Designing a nanobody against a Halobacteriovorax PPC domain

The surface this nanobody covers is made of a helix, several strands and nearby loops, with aromatic side chains lying among charged and polar ones. It belongs to a PPC domain-containing protein from Halobacteriovorax.

Target sequence: MKYVKEGNLVFVVIDKGEDLFSSLYKVQSELGFLGAQVSGIGALKDIEIGFFHCDEKNYDRTTIESEKELLALNGNFTFNEGKPFYHLHTVLGNEDYTTSGGHLFSATVAVTCEVYLQVHNIRIERKPNTEIGLNLCELC

Starting nanobody: QLQLVESGGGLVQAGGSMRLSCAASGSISKSYMGWHRQAPGKQRELVAAIHGDYTYYDDSVKGRFTISRDNTKNTVYLQMNSLKVEDTAVYYCARSTPGDSPVDYWGQGTQVTVSS

Co-folded model of the target and the binder:
């Protein structure tokens, strides 16, 4: 994995076989930014995605072992009860040109993954919300 | 269901060293693995974490604690050096997914007591 930075724009290239999340956490750890917008494209495999069911306050999860086109990677970097945290959603392209997607839990880069980070130093914390059943952003 | 079993805790003098182990019942190679601790009367706090090449340390333990893993043994380690009385706590092994906030699985914990 390598990246370049100009001002508040970071461009990250993640290589085949590398872990998506560990690569992005490493960029944040090295650059020390407190927040970011995330967008990217590429190809992923060994993908875990989910859908949050409000009535159960839980994710329905599924694992996709096969390679998928990463048509959209969108999300942000914040702090979750003090822990660095990437909240990412995805749209995946299937071999038959249909799509699937959801909240992204984990993935391996299958070919390459190209990610822009628009970074900033606003610290946003996520706190537990027992009514919703997720840790939600708090803005001052 | 994944099970996590901690070992290696006990009594140690201040300035001493201790190594904790966490044996998992399944693969941890893609997991965000962490050590949390809970001192008496305090909230459980993340101490160290490992995911791929990424490691995280709380400021209170940087330079003293080292997290590592052996994927062939499905085991996570916490090497604790230069121990202080304030490191006294129950230490919990934890597994989560990198893109999720809650811990999925907790170990039962192992007591670490640092005496002056």
């Amino acid at each position: 994995m390598k990246y370049v930075k100009e001002g508040n724009l970071v461009f990250v290239v993640i290589d085949k076989g590398e872990d998506l999340f560990s690569s992005l956490y490493k960029v944040q750890s090295e650059l020390g930014f407190l927040g970011a917008q995330v967008s990217g494209i590429g190809a992923l495999k060994d993908i875990e995605i989910g859908f949050f069911h409000c009535d159960e306050k839980n994710y329905d999860r599924t694992t996709i072992e096969s390679e998928k086109e990463l048509l959209a990677l969108n999300g942000n970097f914040t702090f979750n009860e003090g822990k660095p945290f990437y909240h990412l959603h995805t749209v995946l392209g299937n071999e038959d040109y249909t799509t699937s997607g959801g909240h992204l839990f984990s993935a391996t880069v299958a070919v390459t993954c190209e990610v822009y980070l628009q970074v900033h130093n606003i610290r946003i914390e996520r706190k537990p919300n027992t009514e919703i059943g997720l840790n939600l952003c708090e803005l001052c | 269901q994944l099970q996590l079993v901690e070992s290696g805790g006990g009594l140690v003098q201040a300035g001493g060293s201790m190594r904790l182990s966490c044996a998992a019942s399944g693969s941890i190679s893609k997991s965000y693995m962490g050590w949390h601790r809970q001192a008496p009367g305090k909230q459980r706090e993340l101490v160290a974490a490992i995911h791929g090449d990424y490691t995280y340390y709380d400021d209170s333990v940087k330079g003293r604690f080292t997290i590592s893993r052996d994927n062939t043994k499905n085991t996570v380690y916490l090497q604790m050096n230069s121990l202080k009385v304030e490191d006294t706590a129950v230490y919990y092994c934890a597994r989560s997914t990198p893109g999720d906030s809650p811990v999925d699985y907790w170990g039962q914990g192992t007591q670490v007591t640092v005496s002056s």

Residues are numbered sequentially along each chain, not by an antibody scheme. Every structure and outcome here reflects a computed view of the interface, not a laboratory measurement. Each design mutates the best nanobody so far, called the template, and is compared with it.

What does G52I do in CDR2, where the glycine only grazes target Ser22? It is expected to enhance affinity, and this design becomes the template. Ile52 rests against target Asp19 and Ser22, and binder Asp53 gains a salt bridge to target Lys26. The added side chain probably fills space beside the helix.

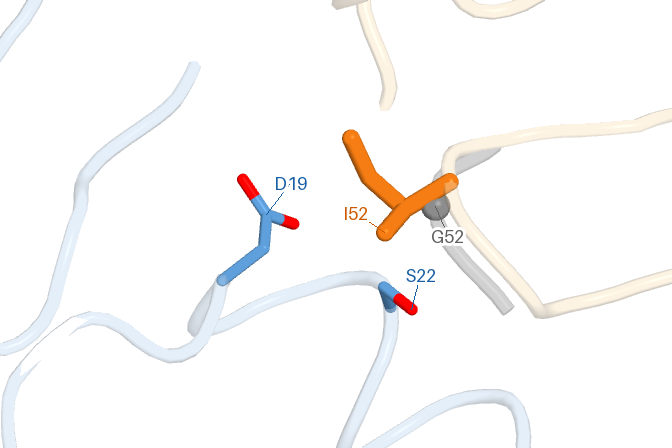
G52I, with the old residue in gray, the new one in orange and target Asp19 and Ser22 in blue. In every panel, a dashed line is a polar contact in that particular model; the discussion ignores those that don't recur across predictions.

Binder His51 hydrogen-bonds to target Asp19 and lies against Ser22, so how does H51Y fare? Predicted affinity is higher, and the mutation is kept. Tyr51 makes the same contacts, so they do not explain the gain, though the larger ring may fit more closely.

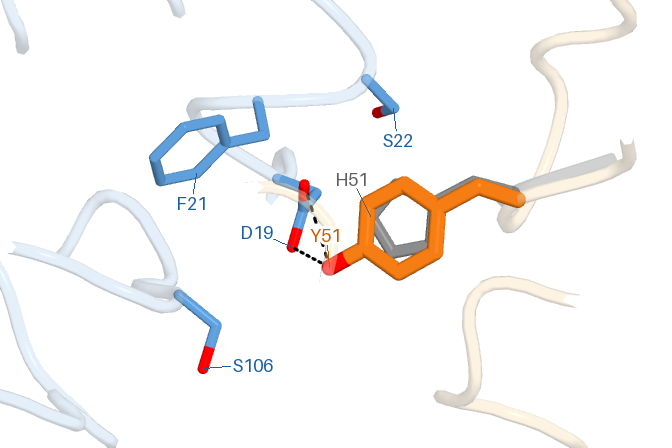
H51Y beside target Asp19, Phe21, Ser22 and Ser106.

What about Y56H/T97D/G99S? Binder Tyr56 touches target Pro84, binder Thr97 brushes target Glu48, Arg61, Lys83 and Phe105, and the backbone of binder Gly99 hydrogen-bonds to target His103 and Phe105. The modelled interaction gets much weaker, so the template stays. His56 still meets Pro84, and Asp97 pairs with Arg61 but sits near the like-charged Glu48. Ser99 bonds to target His103 and Leu104, giving up the backbone link to Phe105. Disturbed CDR3 backbone pairing is a plausible cause, but no mutation is isolated.

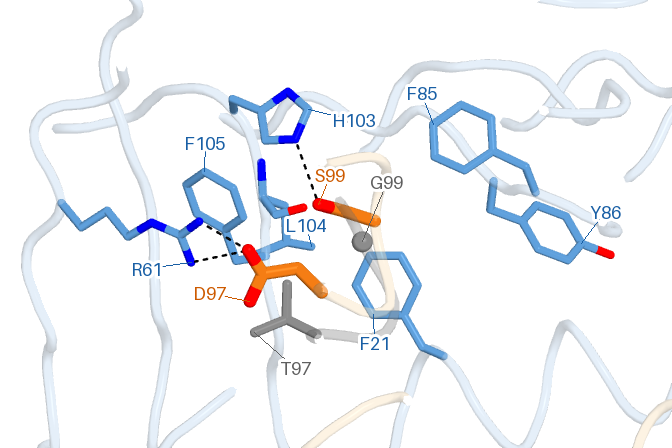
G99S and T97D among target Phe21, Arg61, His103, Leu104 and Phe105.

Does S101D matter, given that the serine hydrogen-bonds to target Asn80? Predicted affinity is about the same, and the serine stays. Asp101 keeps that bond and reaches target Asn135, while binder Asp53 loses a hydrogen bond to target Ser22. These changes may cancel.

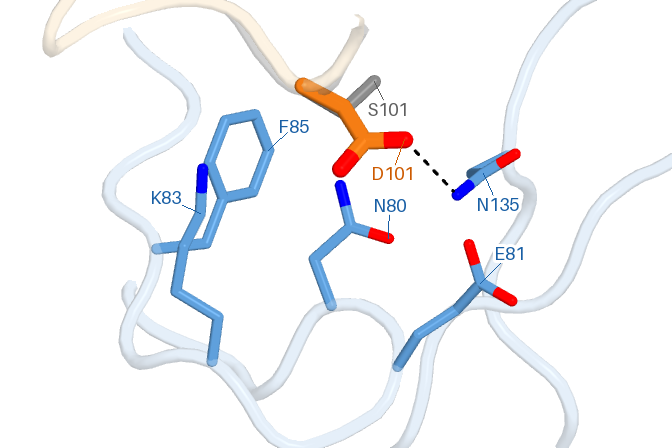
S101D near target Asn80, Glu81, Lys83, Phe85 and Asn135.

What follows from Y51F/Y56F/D100E? The tyrosines meet target Asp19 and Pro84 respectively, and binder Asp100 forms a salt bridge with target Arg61. The combination is predicted to weaken binding greatly and is dropped. Phe56 and Glu100 keep their partners, but Phe51 has no hydroxyl to offer Asp19, and binder Tyr54 and Pro98 lose some packing. The missing bond or the longer acidic side chain could be responsible.

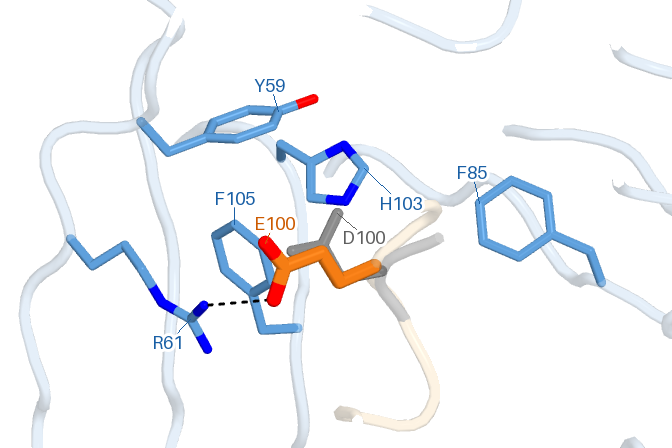
D100E with target Tyr59, Arg61 and Phe105.

How does D100V fare, replacing an aspartate that pairs with target Arg61 and leans on Phe105? Predicted affinity is far lower, so Asp100 remains. Valine still touches Phe105 but cannot form the salt bridge, and a new hydrogen bond from binder Thr97 to Arg61 apparently fails to compensate.

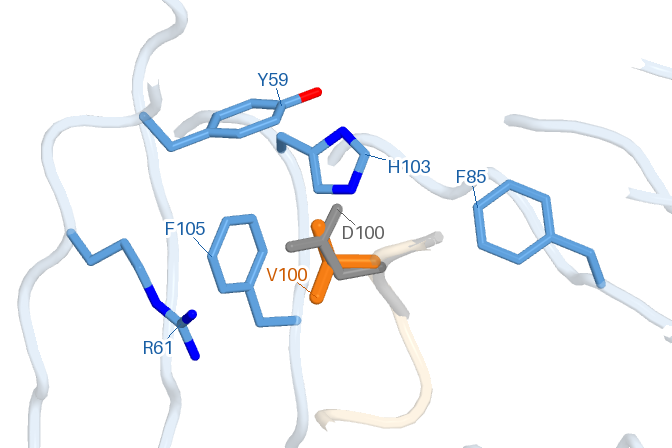
D100V with target Arg61, His103 and Phe105.

What happens with T97D/S101Y/V103P? Binder Thr97 makes only glancing contacts, binder Ser101 bonds to target Asn80, and binder Val103 has no lasting target partner. The modelled interaction gets stronger, and all three mutations enter the template. Tyr101 spreads across target Asn80, Glu81, Lys83 and Phe85. Asp97 forms a salt bridge with target Arg61 and touches Phe105, despite Glu48 nearby, while Pro103 has no steady contact. Broader aromatic packing may contribute, although this design alone cannot assign the credit.

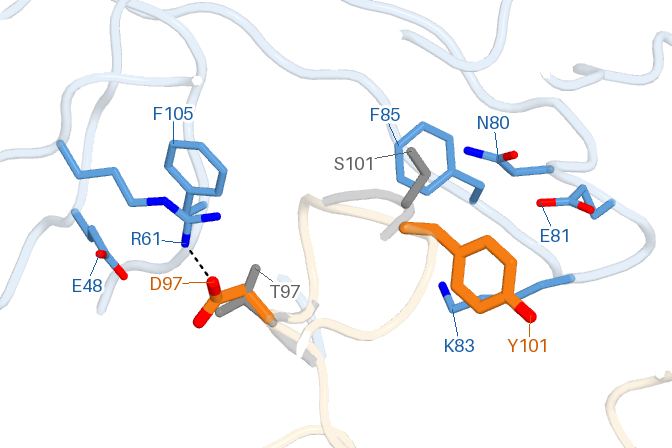
S101Y and T97D with target Glu48, Arg61, Asn80, Lys83, Phe85 and Phe105.

And D53K/Y54W/D97K? The aspartates pair with target Lys26 and Arg61 respectively, and binder Tyr54 lies along the target helix at Ser22, Tyr25 and Lys26. This set is expected to reduce affinity sharply and is discarded. Lys53 only skims Ser22, Trp54 hydrogen-bonds to target Tyr25 and Ser29, and Lys97 pairs with target Glu48. The new bonds seem not to repay the lost salt bridges and packing, though the individual effects are unresolved.

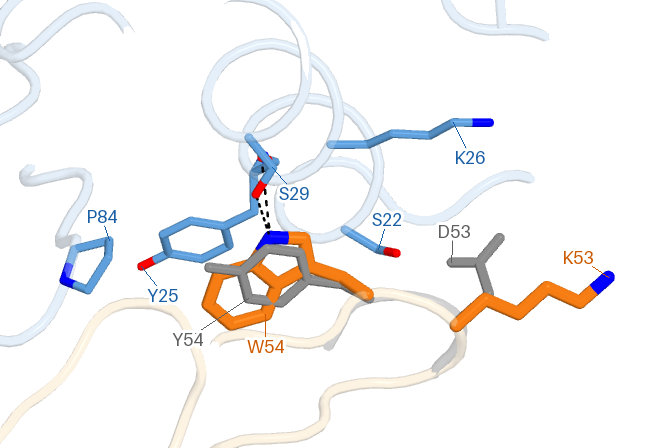
Y54W and D53K beside target Ser22, Tyr25, Lys26 and Ser29.

What comes of I52L/Y54R/Y101A, which replaces side chains resting on target Asp19, the helix and the patch around Phe85? It is expected to hurt badly, and the template holds. The nanobody cannot be placed reliably, so no new contacts can be read. Removing both aromatic rings may cost too much packing.

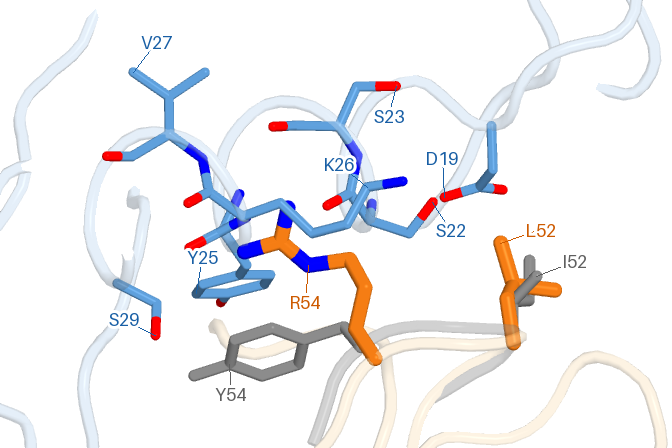
Y54R and I52L laid onto the template's pose, near target Asp19, Ser22, Tyr25 and Lys26.

Binder Asp97 sits between an attractive target Arg61 and a repulsive Glu48, so what does D97S do? The modelled interaction is essentially unchanged, and Asp97 stays. Serine hydrogen-bonds to Arg61 and still touches target Phe105. Relief from repulsion may offset the lost salt bridge.

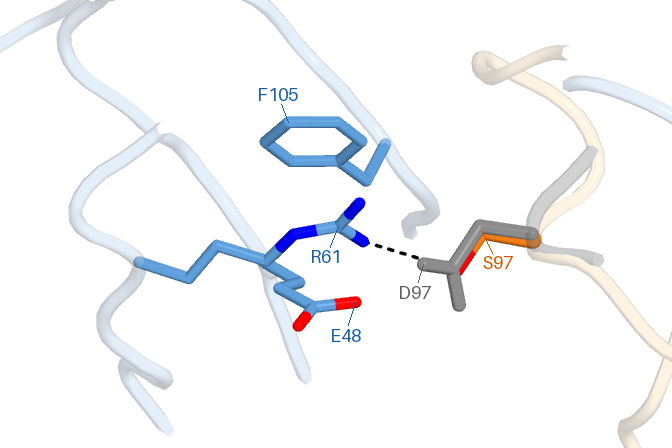
D97S with target Glu48, Arg61 and Phe105.

How does Y54M compare, given the tyrosine's contact with target Ser22, Tyr25 and Lys26? Predicted affinity is much lower, and tyrosine is retained. Met54 reaches only Tyr25, suggesting that a flexible chain covers this helix less well than a flat ring.

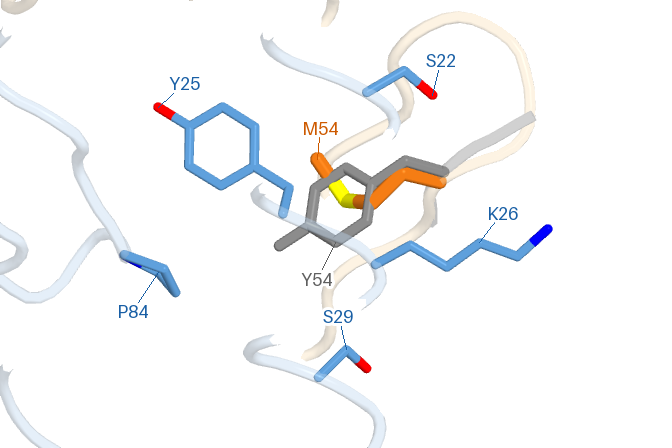
Y54M beside target Ser22, Tyr25 and Lys26.

What about Y51L, where the tyrosine bonds to target Asp19 and now touches Phe21 as well as Ser22? The mutation is predicted to weaken binding and is not kept. Leu51 contacts target Phe21, Ser22 and Tyr25 but leaves Asp19, so nonpolar packing alone appears to be an incomplete substitute.

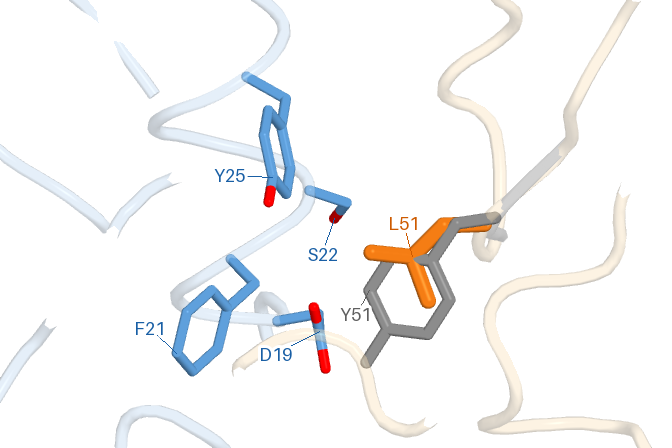
Y51L with target Asp19, Phe21, Ser22 and Tyr25.

Binder Tyr101 spans target Asn80, Glu81, Lys83 and Phe85, so where does Y101L lead? It is expected to reduce affinity, leaving the template as it is. Leucine holds only Phe85, and binder Tyr32 loses contact with Lys83. The breadth of the tyrosine probably matters here.

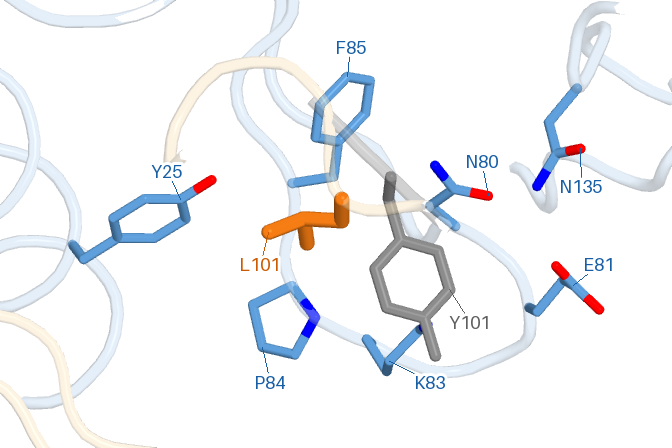
Y101L with target Asn80, Glu81, Lys83 and Phe85.

What if Y51D replaces the ring that meets target Asp19, Phe21 and Ser22? The modelled interaction gets far weaker, and the design is set aside. No dependable binding arrangement emerges. Lost packing and a negative charge facing Asp19 are likely reasons.

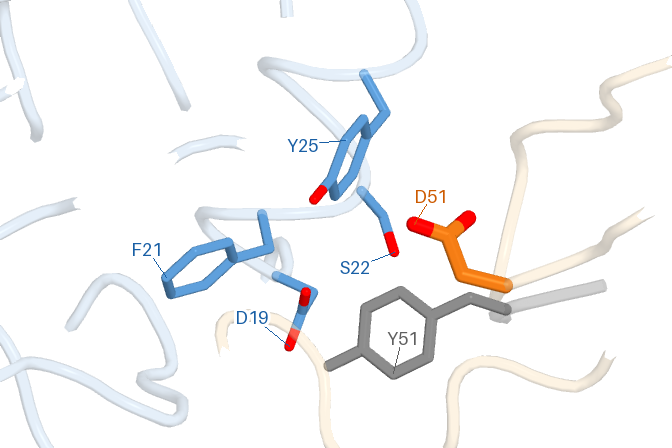
Y51D near target Asp19, Phe21, Ser22 and Tyr25.

How does Y51R/P98Q/Y101H turn out? Besides the tyrosines facing target Asp19 and Phe85, it changes binder Pro98, which nestles against target Phe21, Phe105 and Ser106. Predicted affinity is far lower, and nothing carries forward. Arg51 forms a salt bridge with Asp19, Gln98 hydrogen-bonds to target Tyr25, Tyr86 and His103, and His101 shifts its packing to target Tyr59. Together, these polar contacts seem a poor trade for the original fit of the rings.

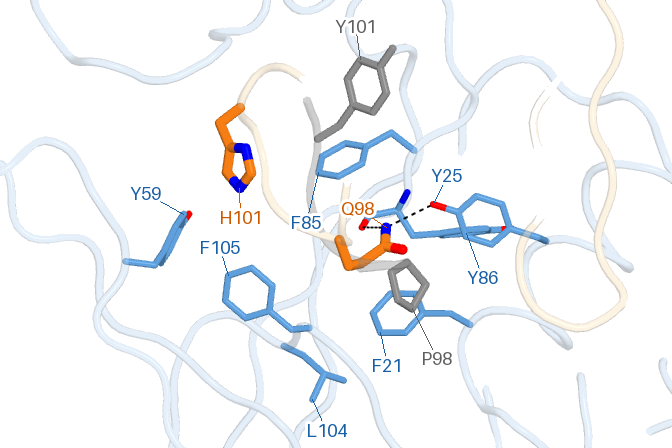
P98Q and Y101H among target Phe21, Tyr25, Tyr59, Phe85, Tyr86 and Phe105.

What does Y51H/P98F/G99S do, changing the partner of target Asp19, the proline against target Phe21 and the glycine bonded to target His103 and Phe105? It is expected to hurt severely, so the template stands. The placement is too uncertain to give contacts. Larger residues may distort the proline-glycine segment of CDR3, and histidine at binder position 51 has already compared unfavorably with tyrosine.

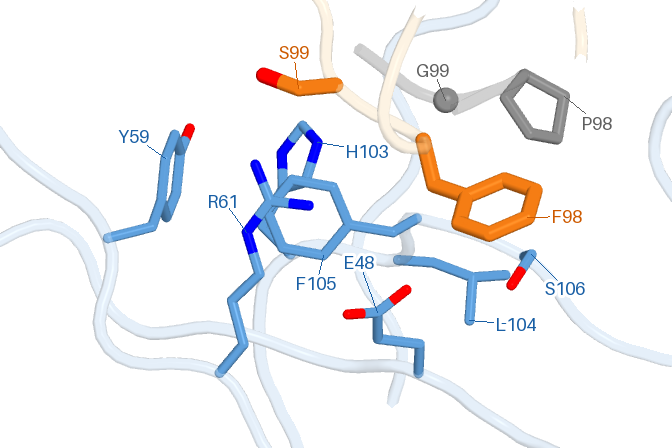
P98F and G99S laid onto the template's pose, near target His103, Leu104, Phe105 and Ser106.

The best design overall carries H51Y/G52I/T97D/S101Y/V103P. Its interface is confidently modelled, and its predicted affinity is much higher than that of the starting nanobody.

Final sequence: QLQLVESGGGLVQAGGSMRLSCAASGSISKSYMGWHRQAPGKQRELVAAIYIDYTYYDDSVKGRFTISRDNTKNTVYLQMNSLKVEDTAVYYCARSDPGDYPPDYWGQGTQVTVSS

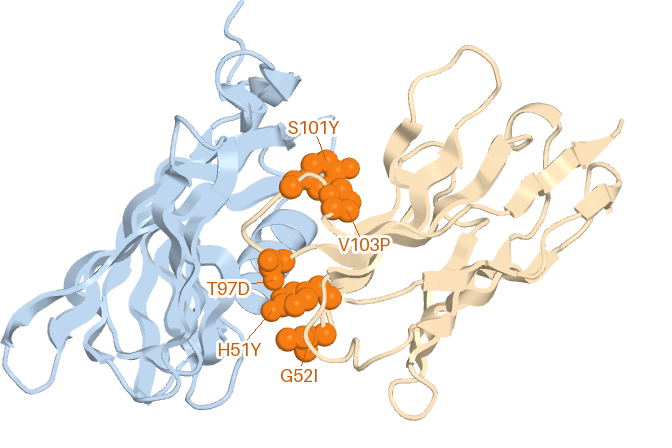
The final complex, with the target in pale blue, the binder in pale orange and side chains that differ from the start as orange spheres.

Against the target helix and neighboring Asp19, the predictions favor a CDR2 that combines packing with well-placed polar groups. Binder position 51 does best with tyrosine, which offers both a ring and a hydrogen bond, while 52 prefers isoleucine to glycine and 54 prefers tyrosine to methionine. Binder Asp53 complements target Lys26, although it is never changed alone.

Against the strands, they favor a CDR3 that keeps Pro98 and Gly99 for close packing and backbone hydrogen bonds, though the evidence there comes from combined mutations. They also favor binder Asp100 opposite target Arg61 and a broad tyrosine at binder position 101, while 97 accepts aspartate or serine. The changes to avoid in the binder are an acid at 51, a nonpolar replacement for Asp100, and aliphatic side chains in place of the tyrosines at 51, 54 and 101.